# Designing a minibinder for a Companilactobacillus transcriptional regulator

The target is a transcriptional regulator from Companilactobacillus.

Target sequence: MRANDFSTSSIFADNEYLKRAMGSKQFDLSMEIIKLERELNLSQKEAAAILNLPLDRFLKYEAGDRRIPEDRFQKVIDELSDLRDDRNGVLS

Starting binder: PKLTKEQRREIAVKIVNELAKDEVEELEKAIAEAKGKDKEKLENKLYELLADVNLSIFVTIEELEALQN

Modelled complex:
Amino acid sequence: MRANDFSTSSIFADNEYLKRAMGSKQFDLSMEIIKLERELNLSQKEAAAILNLPLDRFLKYEAGDRRIPEDRFQKVIDELSDLRDDRNGVLS
Amino acid sequence: PKLTKEQRREIAVKIVNELAKDEVEELEKAIAEAKGKDKEKLENKLYELLADVNLSIFVTIEELEALQN
Repeated sequence: MRANDFSTSSIFADNEYLKRAMGSKQFDLSMEIIKLERELNLSQKEAAAILNLPLDRFLKYEAGDRRIPEDRFQKVIDELSDLRDDRNGVLS
Repeated sequence: PKLTKEQRREIAVKIVNELAKDEVEELEKAIAEAKGKDKEKLENKLYELLADVNLSIFVTIEELEALQN
């Protein structure tokens, strides 16, 4: 059982898979999303709500899901960046 | 000063292997056996776990970069 689970179907059964995932653009973009959430002091649920996304879909962005195209990640980043910029403008 | 992309990748792989490997394996096993709504719930738990791991990666990198200053 564990040998089969370790071999091909698990994302952690192959160090090469992990290296590809962590070297992907989606991983880099997930780090930018997390950075913006922390700058805005948003929970995952709050960020999902602001983006008008179901929480389960937003979690895929934070996970760096490689099945999501890069341009969708960029839209999320742009929306959160705009919110950050708007809040900074309101405070001035 | 920032860590290189390769340094960040190596930190991320280490954190994933150390903190989440067993839990991911258990979730993947459960997902393979589940059907319908139960499978969807387990898949959502897997993404929640991976998002938490990525948060841990981000925080670790941020702390290491702060120590270099």

Every structure and outcome here is computed, and none comes from measurement.

1. The swaps E26M and A51I replace binder E26, which has no lasting target contact, and A51, which rests on target E62. Is predicted binding better or worse than for the starting design?

Result: Far worse, so the start remains the incumbent, the best design so far. The mutant cannot be placed reliably on the target. Isoleucine may crowd position 51, though either swap could be responsible.

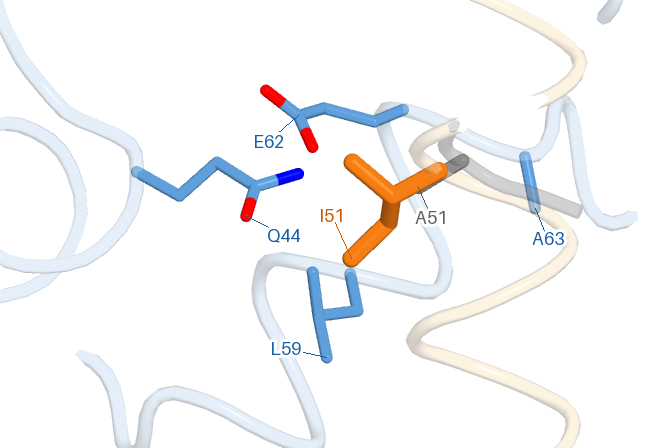
A51I, overlaid on the earlier pose, with the old side chain gray, the new one orange and target Q44, L59, E62 and A63 blue. Here and below, any dashes link polar atoms that lie close in one sampled model; the text goes by what most predictions agree on, which may be fewer bonds.

2. Binder V13 touches target L18 and K19. Binder N54 touches target M31 and A63 and hydrogen-bonds to the backbone of E62 and A63. True or false: V13T with N54A is predicted to favor binding?

Result: False; the pair strongly disfavors it. The binder shifts, and both new residues only graze the target. Lost hydrogen bonds and weaker nonpolar packing may both contribute.

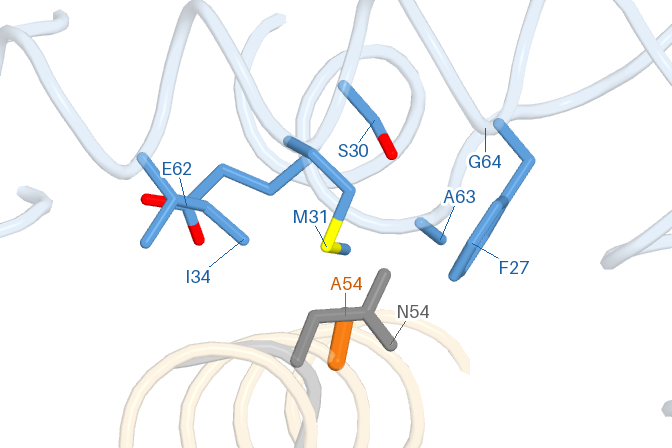
N54A beside target M31, I34, E62 and A63.

3. Binder L55 grazes target I34 and R38, while binder F58 lies against target M31, I34, K35 and R38. Is L55R with F58L a predicted gain, loss or neutral change for binding?

Result: Gain, and both swaps are kept. In a shifted pose, R55 meets target I34 and forms a salt bridge with target E62, while L58 retains target I34 and K35. The charge pairing plausibly helps, but neither swap is tested alone.

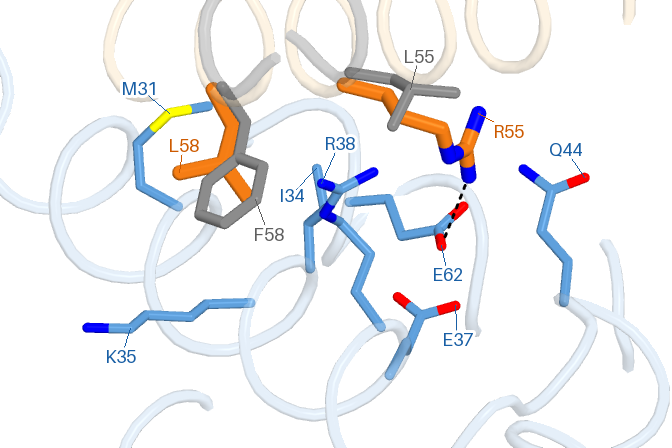
L55R and F58L near target I34, K35 and E62, with the old binder overlaid on the new pose.

4. Binder N17 sits against target Y17. Does N17M leave predicted binding better or worse than the incumbent's?

Result: Better, and M17 is carried forward. The pose adjusts, and methionine reaches target F12, Y17 and L18. A flexible nonpolar chain probably suits this hydrophobic patch better than a short polar amide.

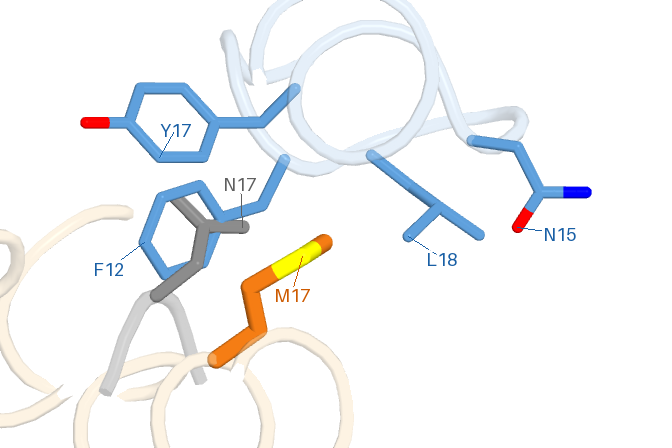
N17M beside target F12, Y17 and L18.

5. Binder E6 touches target M22. Binder N54 now lies against target F27 and M31 and hydrogen-bonds to Y17, S30 and the backbone of E62 and A63. True or false: E6M with N54W is expected to favor binding?

Result: False; the mutant fares far worse and has no dependable pose. Tryptophan probably neither fits the space nor replaces asparagine's bonds, although E6M may contribute.

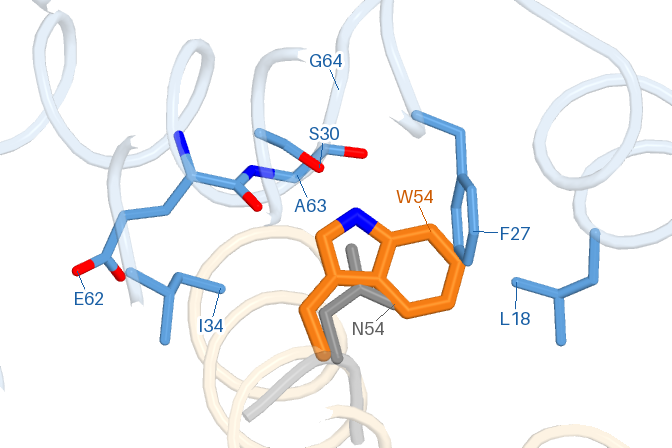
N54W among target F27, S30, E62 and A63.

6. Binder V59 only brushes target R38. Is V59S a gain, a loss or neutral for modelled binding?

Result: Loss. Serine makes no stable contact. Elsewhere, binder V13 and K14 leave target L18, and binder E28 loses its hydrogen bond to target S10. The local contacts do not explain these distant changes.

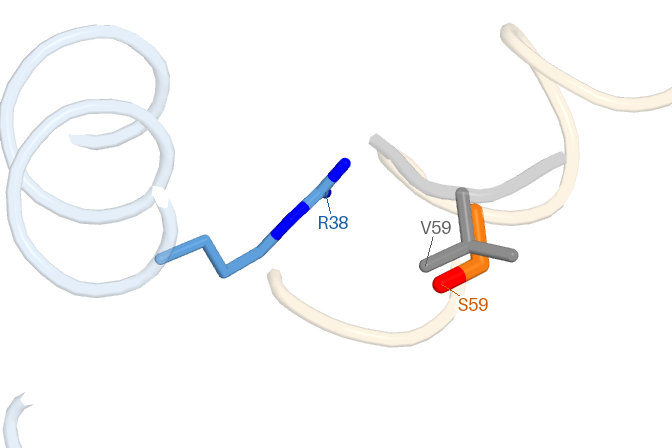
V59S beside target R38.

7. Binder R9 touches target M22 and F27, hydrogen-bonds to the A21 backbone and pairs with D28. Binder L58 now contacts target M31, I34, K35 and R38. Do R9K and L58Y make predicted binding better or worse?

Result: Better, and both join the incumbent. Each keeps its predecessor's partners. Binder N54 gains packing against target A63, while binder E62 loses a salt bridge to target R38. Tyrosine may cover its patch more fully, but the credit cannot be divided.

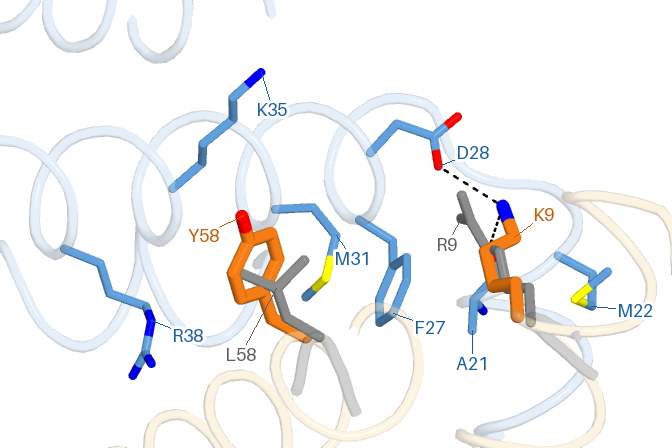
R9K and L58Y with target M22, F27, D28, M31, K35 and R38.

8. Binder D38 has no regular target partner, and V59 brushes target R38. True or false: D38E with V59S is predicted to favor binding?

Result: False; binding looks unaffected, and the incumbent stays. Binder E38 finds no partner, while S59 hydrogen-bonds to target R38. That bond might offset serine's earlier cost, though the rest of the binder also differs.

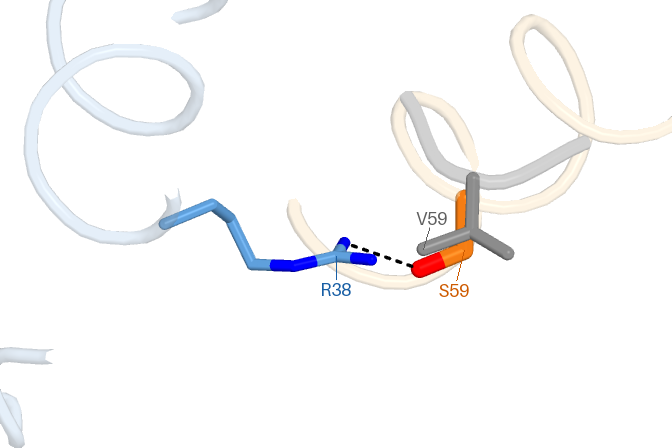
V59S next to target R38.

9. Binder K9 contacts target A21, M22, F27 and D28, while binder N54 hydrogen-bonds to target Y17, S30, E62 and A63. Is K9R with N54A a predicted gain, loss or neutral change?

Result: Loss. Arginine keeps lysine's partners, whereas alanine loses the hydrogen bonds and only skims the target. This points to N54A as the likelier cause without isolating it.

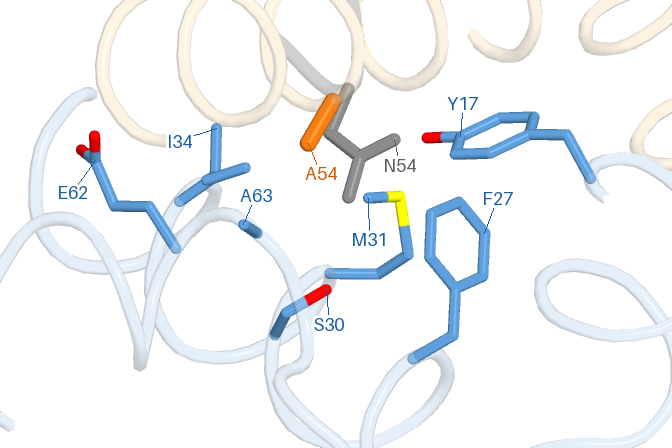
N54A among target Y17, S30, E62 and A63.

10. Binder E48 leans on target L59. Is binding expected to be better or worse with E48K?

Result: Neither, so the swap is dropped. Lysine still touches target L59 and adds a hydrogen bond to target Q44. The sign of the charge seems to matter little here.

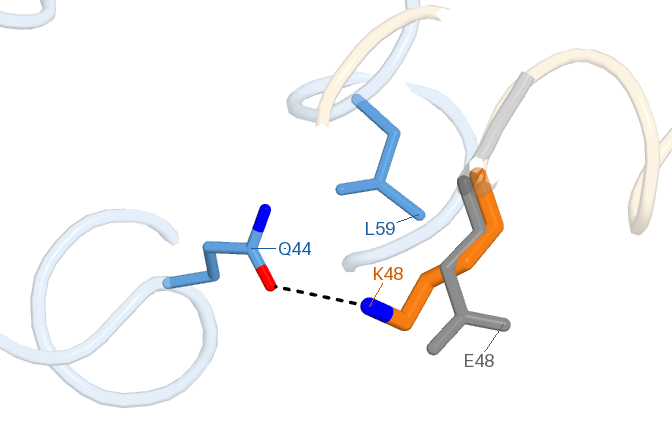
E48K beside target Q44 and L59.

11. Binder V24 touches target F12, and binder A51 rests on target E62. True or false: V24S with A51H favors computed binding?

Result: False; it is strongly disfavored, and no trustworthy pose emerges. Bulk at position 51 is again a suspect, but putting polar serine beside target F12 may also hurt.

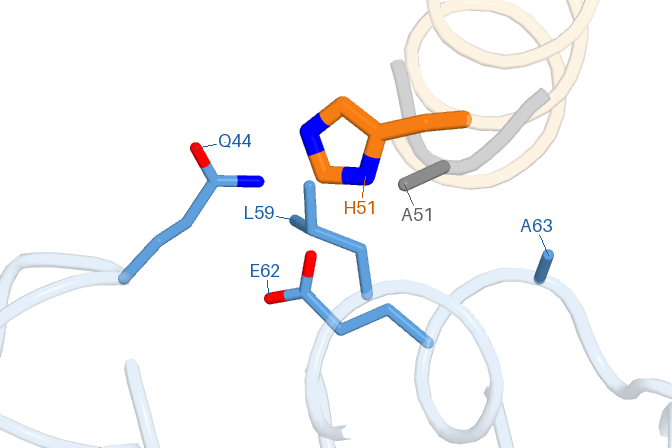
A51H near target Q44, L59, E62 and A63.

12. Binder A20 just reaches target F12, while binder N54 hydrogen-bonds to target Y17, S30, E62 and A63. Is A20F with N54L a gain, a loss or neutral for predicted binding?

Result: Loss. F20 settles against target F12, and L54 against target F27, S30 and A63. Leucine is close to asparagine in size, but its side chain cannot hydrogen-bond, which suggests that filling the site is not enough. A20F's share is unknown.

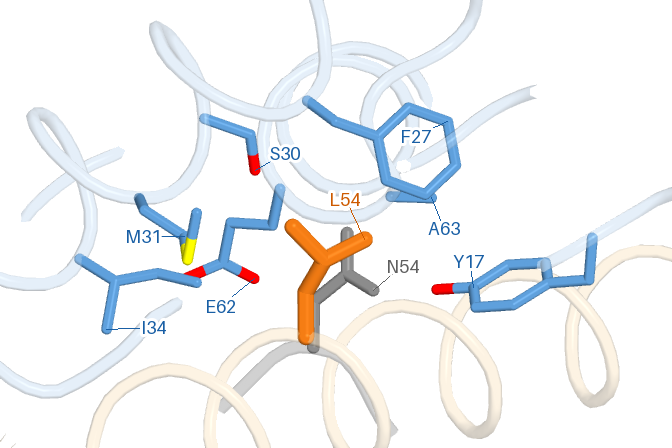
N54L among target Y17, F27, S30 and A63.

13. Binder E28 hydrogen-bonds to target S10 and the I11 backbone. Does E28Q leave modelled binding better or worse?

Result: Neither; it looks about equal, and E28 stays. Glutamine bonds to the backbone of target F6 and S9 instead, apparently trading one set of polar contacts for another.

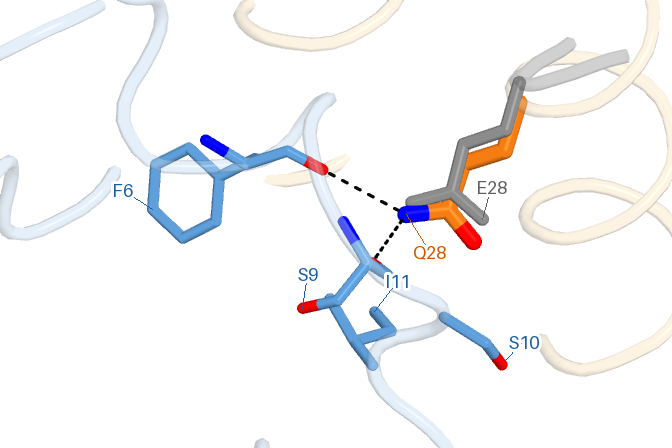
E28Q with target F6, S9, S10 and I11.

14. Binder V24 lies against target F12. True or false: V24A is predicted to favor binding?

Result: False; binding looks unchanged, and valine stays. Alanine still reaches target F12, so a smaller nonpolar residue seems sufficient.

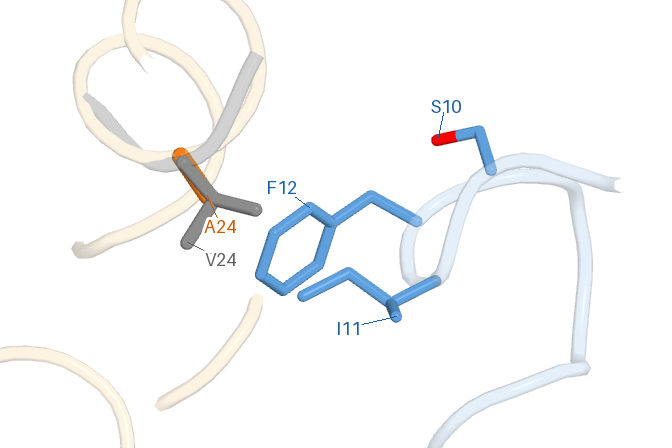
V24A near target S10, I11 and F12.

15. Binder E33 makes no persistent target contact. Is E33Q a predicted gain, loss or neutral change?

Result: Neutral, and it is not kept. Glutamine also finds no partner, which probably explains why removing the charge does little.

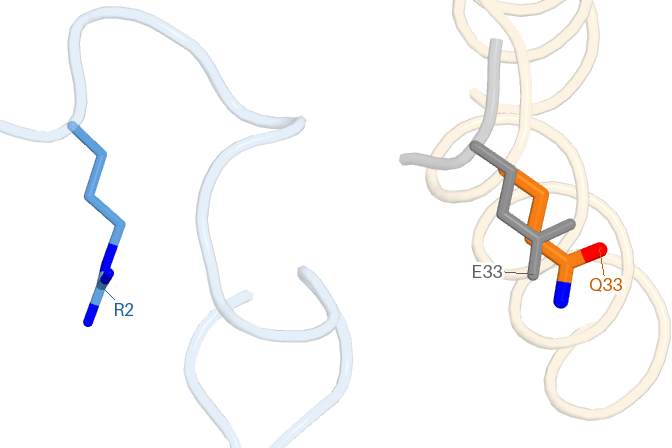
E33Q shown with target R2.

16. Binder E33 lacks a target partner, and V59 grazes target R38. Do E33D and V59K make expected binding better or worse?

Result: Neither, and the incumbent stands. D33 remains unengaged and K59 only grazes target R38. Binder E62 regains its salt bridge to that arginine without evident benefit.

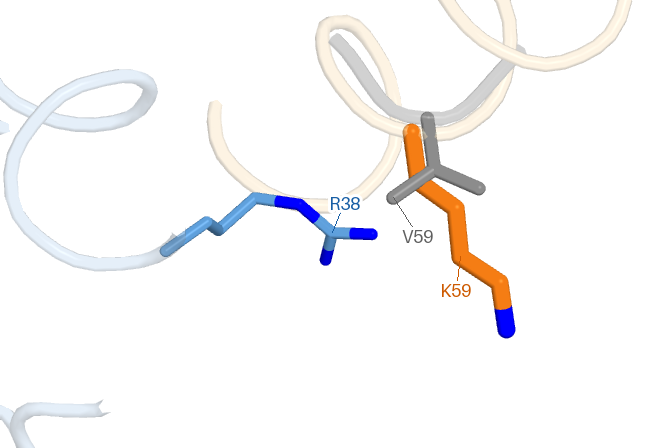
V59K beside target R38.

17. Binder A51 sits against target E62. True or false: A51Y is predicted to favor binding?

Result: False; it strongly disfavors it. Tyrosine reaches target Q44 and E62, but binder N54 loses its hydrogen bond to target S30 and its packing against F27 and A63. The ring probably props the surfaces apart, which fits the earlier mutants with larger residues here.

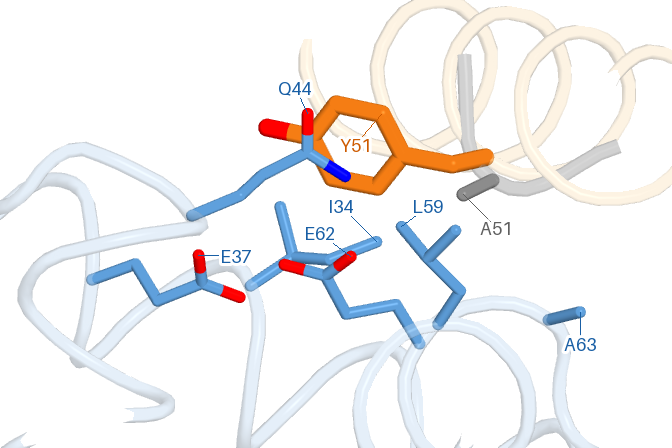
A51Y among target Q44, L59, E62 and A63.

18. Binder V59 lightly touches target R38. Is V59A a gain, a loss or neutral for computed binding?

Result: Neutral, so valine stays. Alanine keeps the faint contact, and binder E62 pairs with target R38. Valine's bulk appears unnecessary.

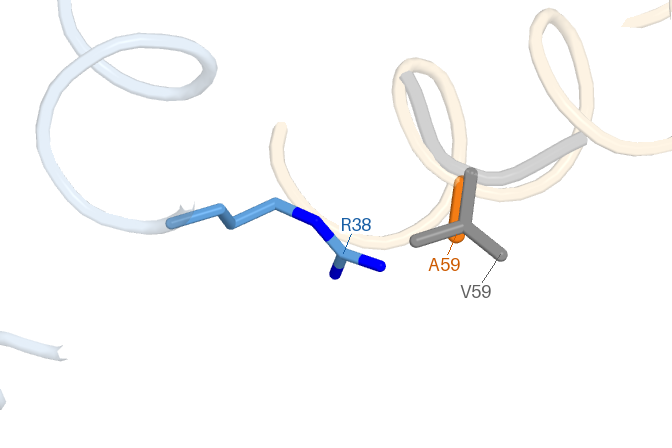
V59A beside target R38.

19. Binder K39 has no consistent target contact. Is predicted binding better or worse with K39F?

Result: Neither, and the swap is dropped. Phenylalanine does not engage the target either, so its ring presumably has nothing to add.

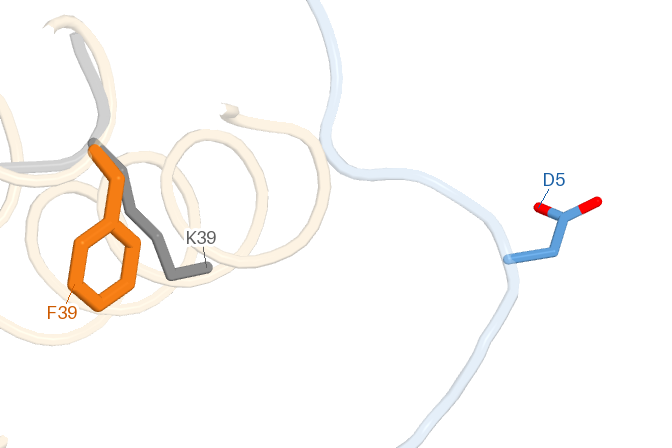
K39F shown with target D5.

The best design overall carries R9K, N17M, L55R and F58Y, the last reached by way of leucine. It is predicted to bind far better than the start, with a confidently modelled interface.

Final binder: PKLTKEQRKEIAVKIVMELAKDEVEELEKAIAEAKGKDKEKLENKLYELLADVNRSIYVTIEELEALQN

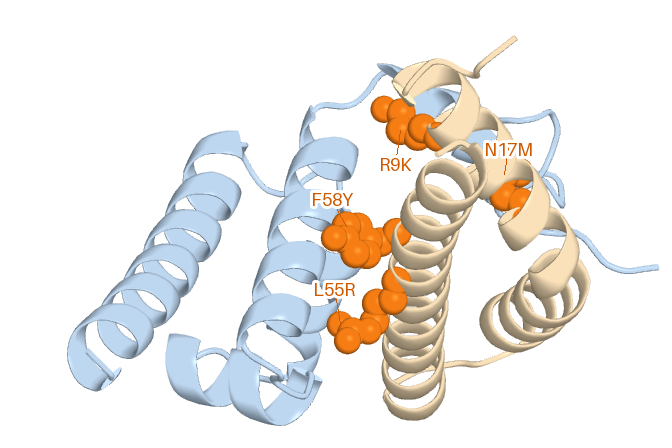
The final complex, with the target pale blue, the binder pale orange and side chains that differ from the start as orange spheres.

What does this target want from a binder? On the binder's first helix, the predictions favor nonpolar methionine at 17 against target F12, Y17 and L18, the only gain traced to a single swap. They also favor a long, positive side chain at 9, lying along target M22 and F27 and pairing with D28.

On the second helix, they favor small alanine at 51 and asparagine at 54, whose amide bonds to target Y17, S30 and the backbone of E62 and A63. Arginine at 55 pairs with target E37 and E62, and tyrosine at 58 covers target M31, I34, K35 and R38, though each arrives alongside another swap. Binder Y47, L50 and I57 also contact the target but are untested.

The swaps tried at binder 28, 33, 38, 39, 48 and 59 offer no predicted gain. The changes to avoid are enlarging A51 and replacing N54 with a nonpolar or bulky residue: every such mutant fares worse, although N54 is never changed alone.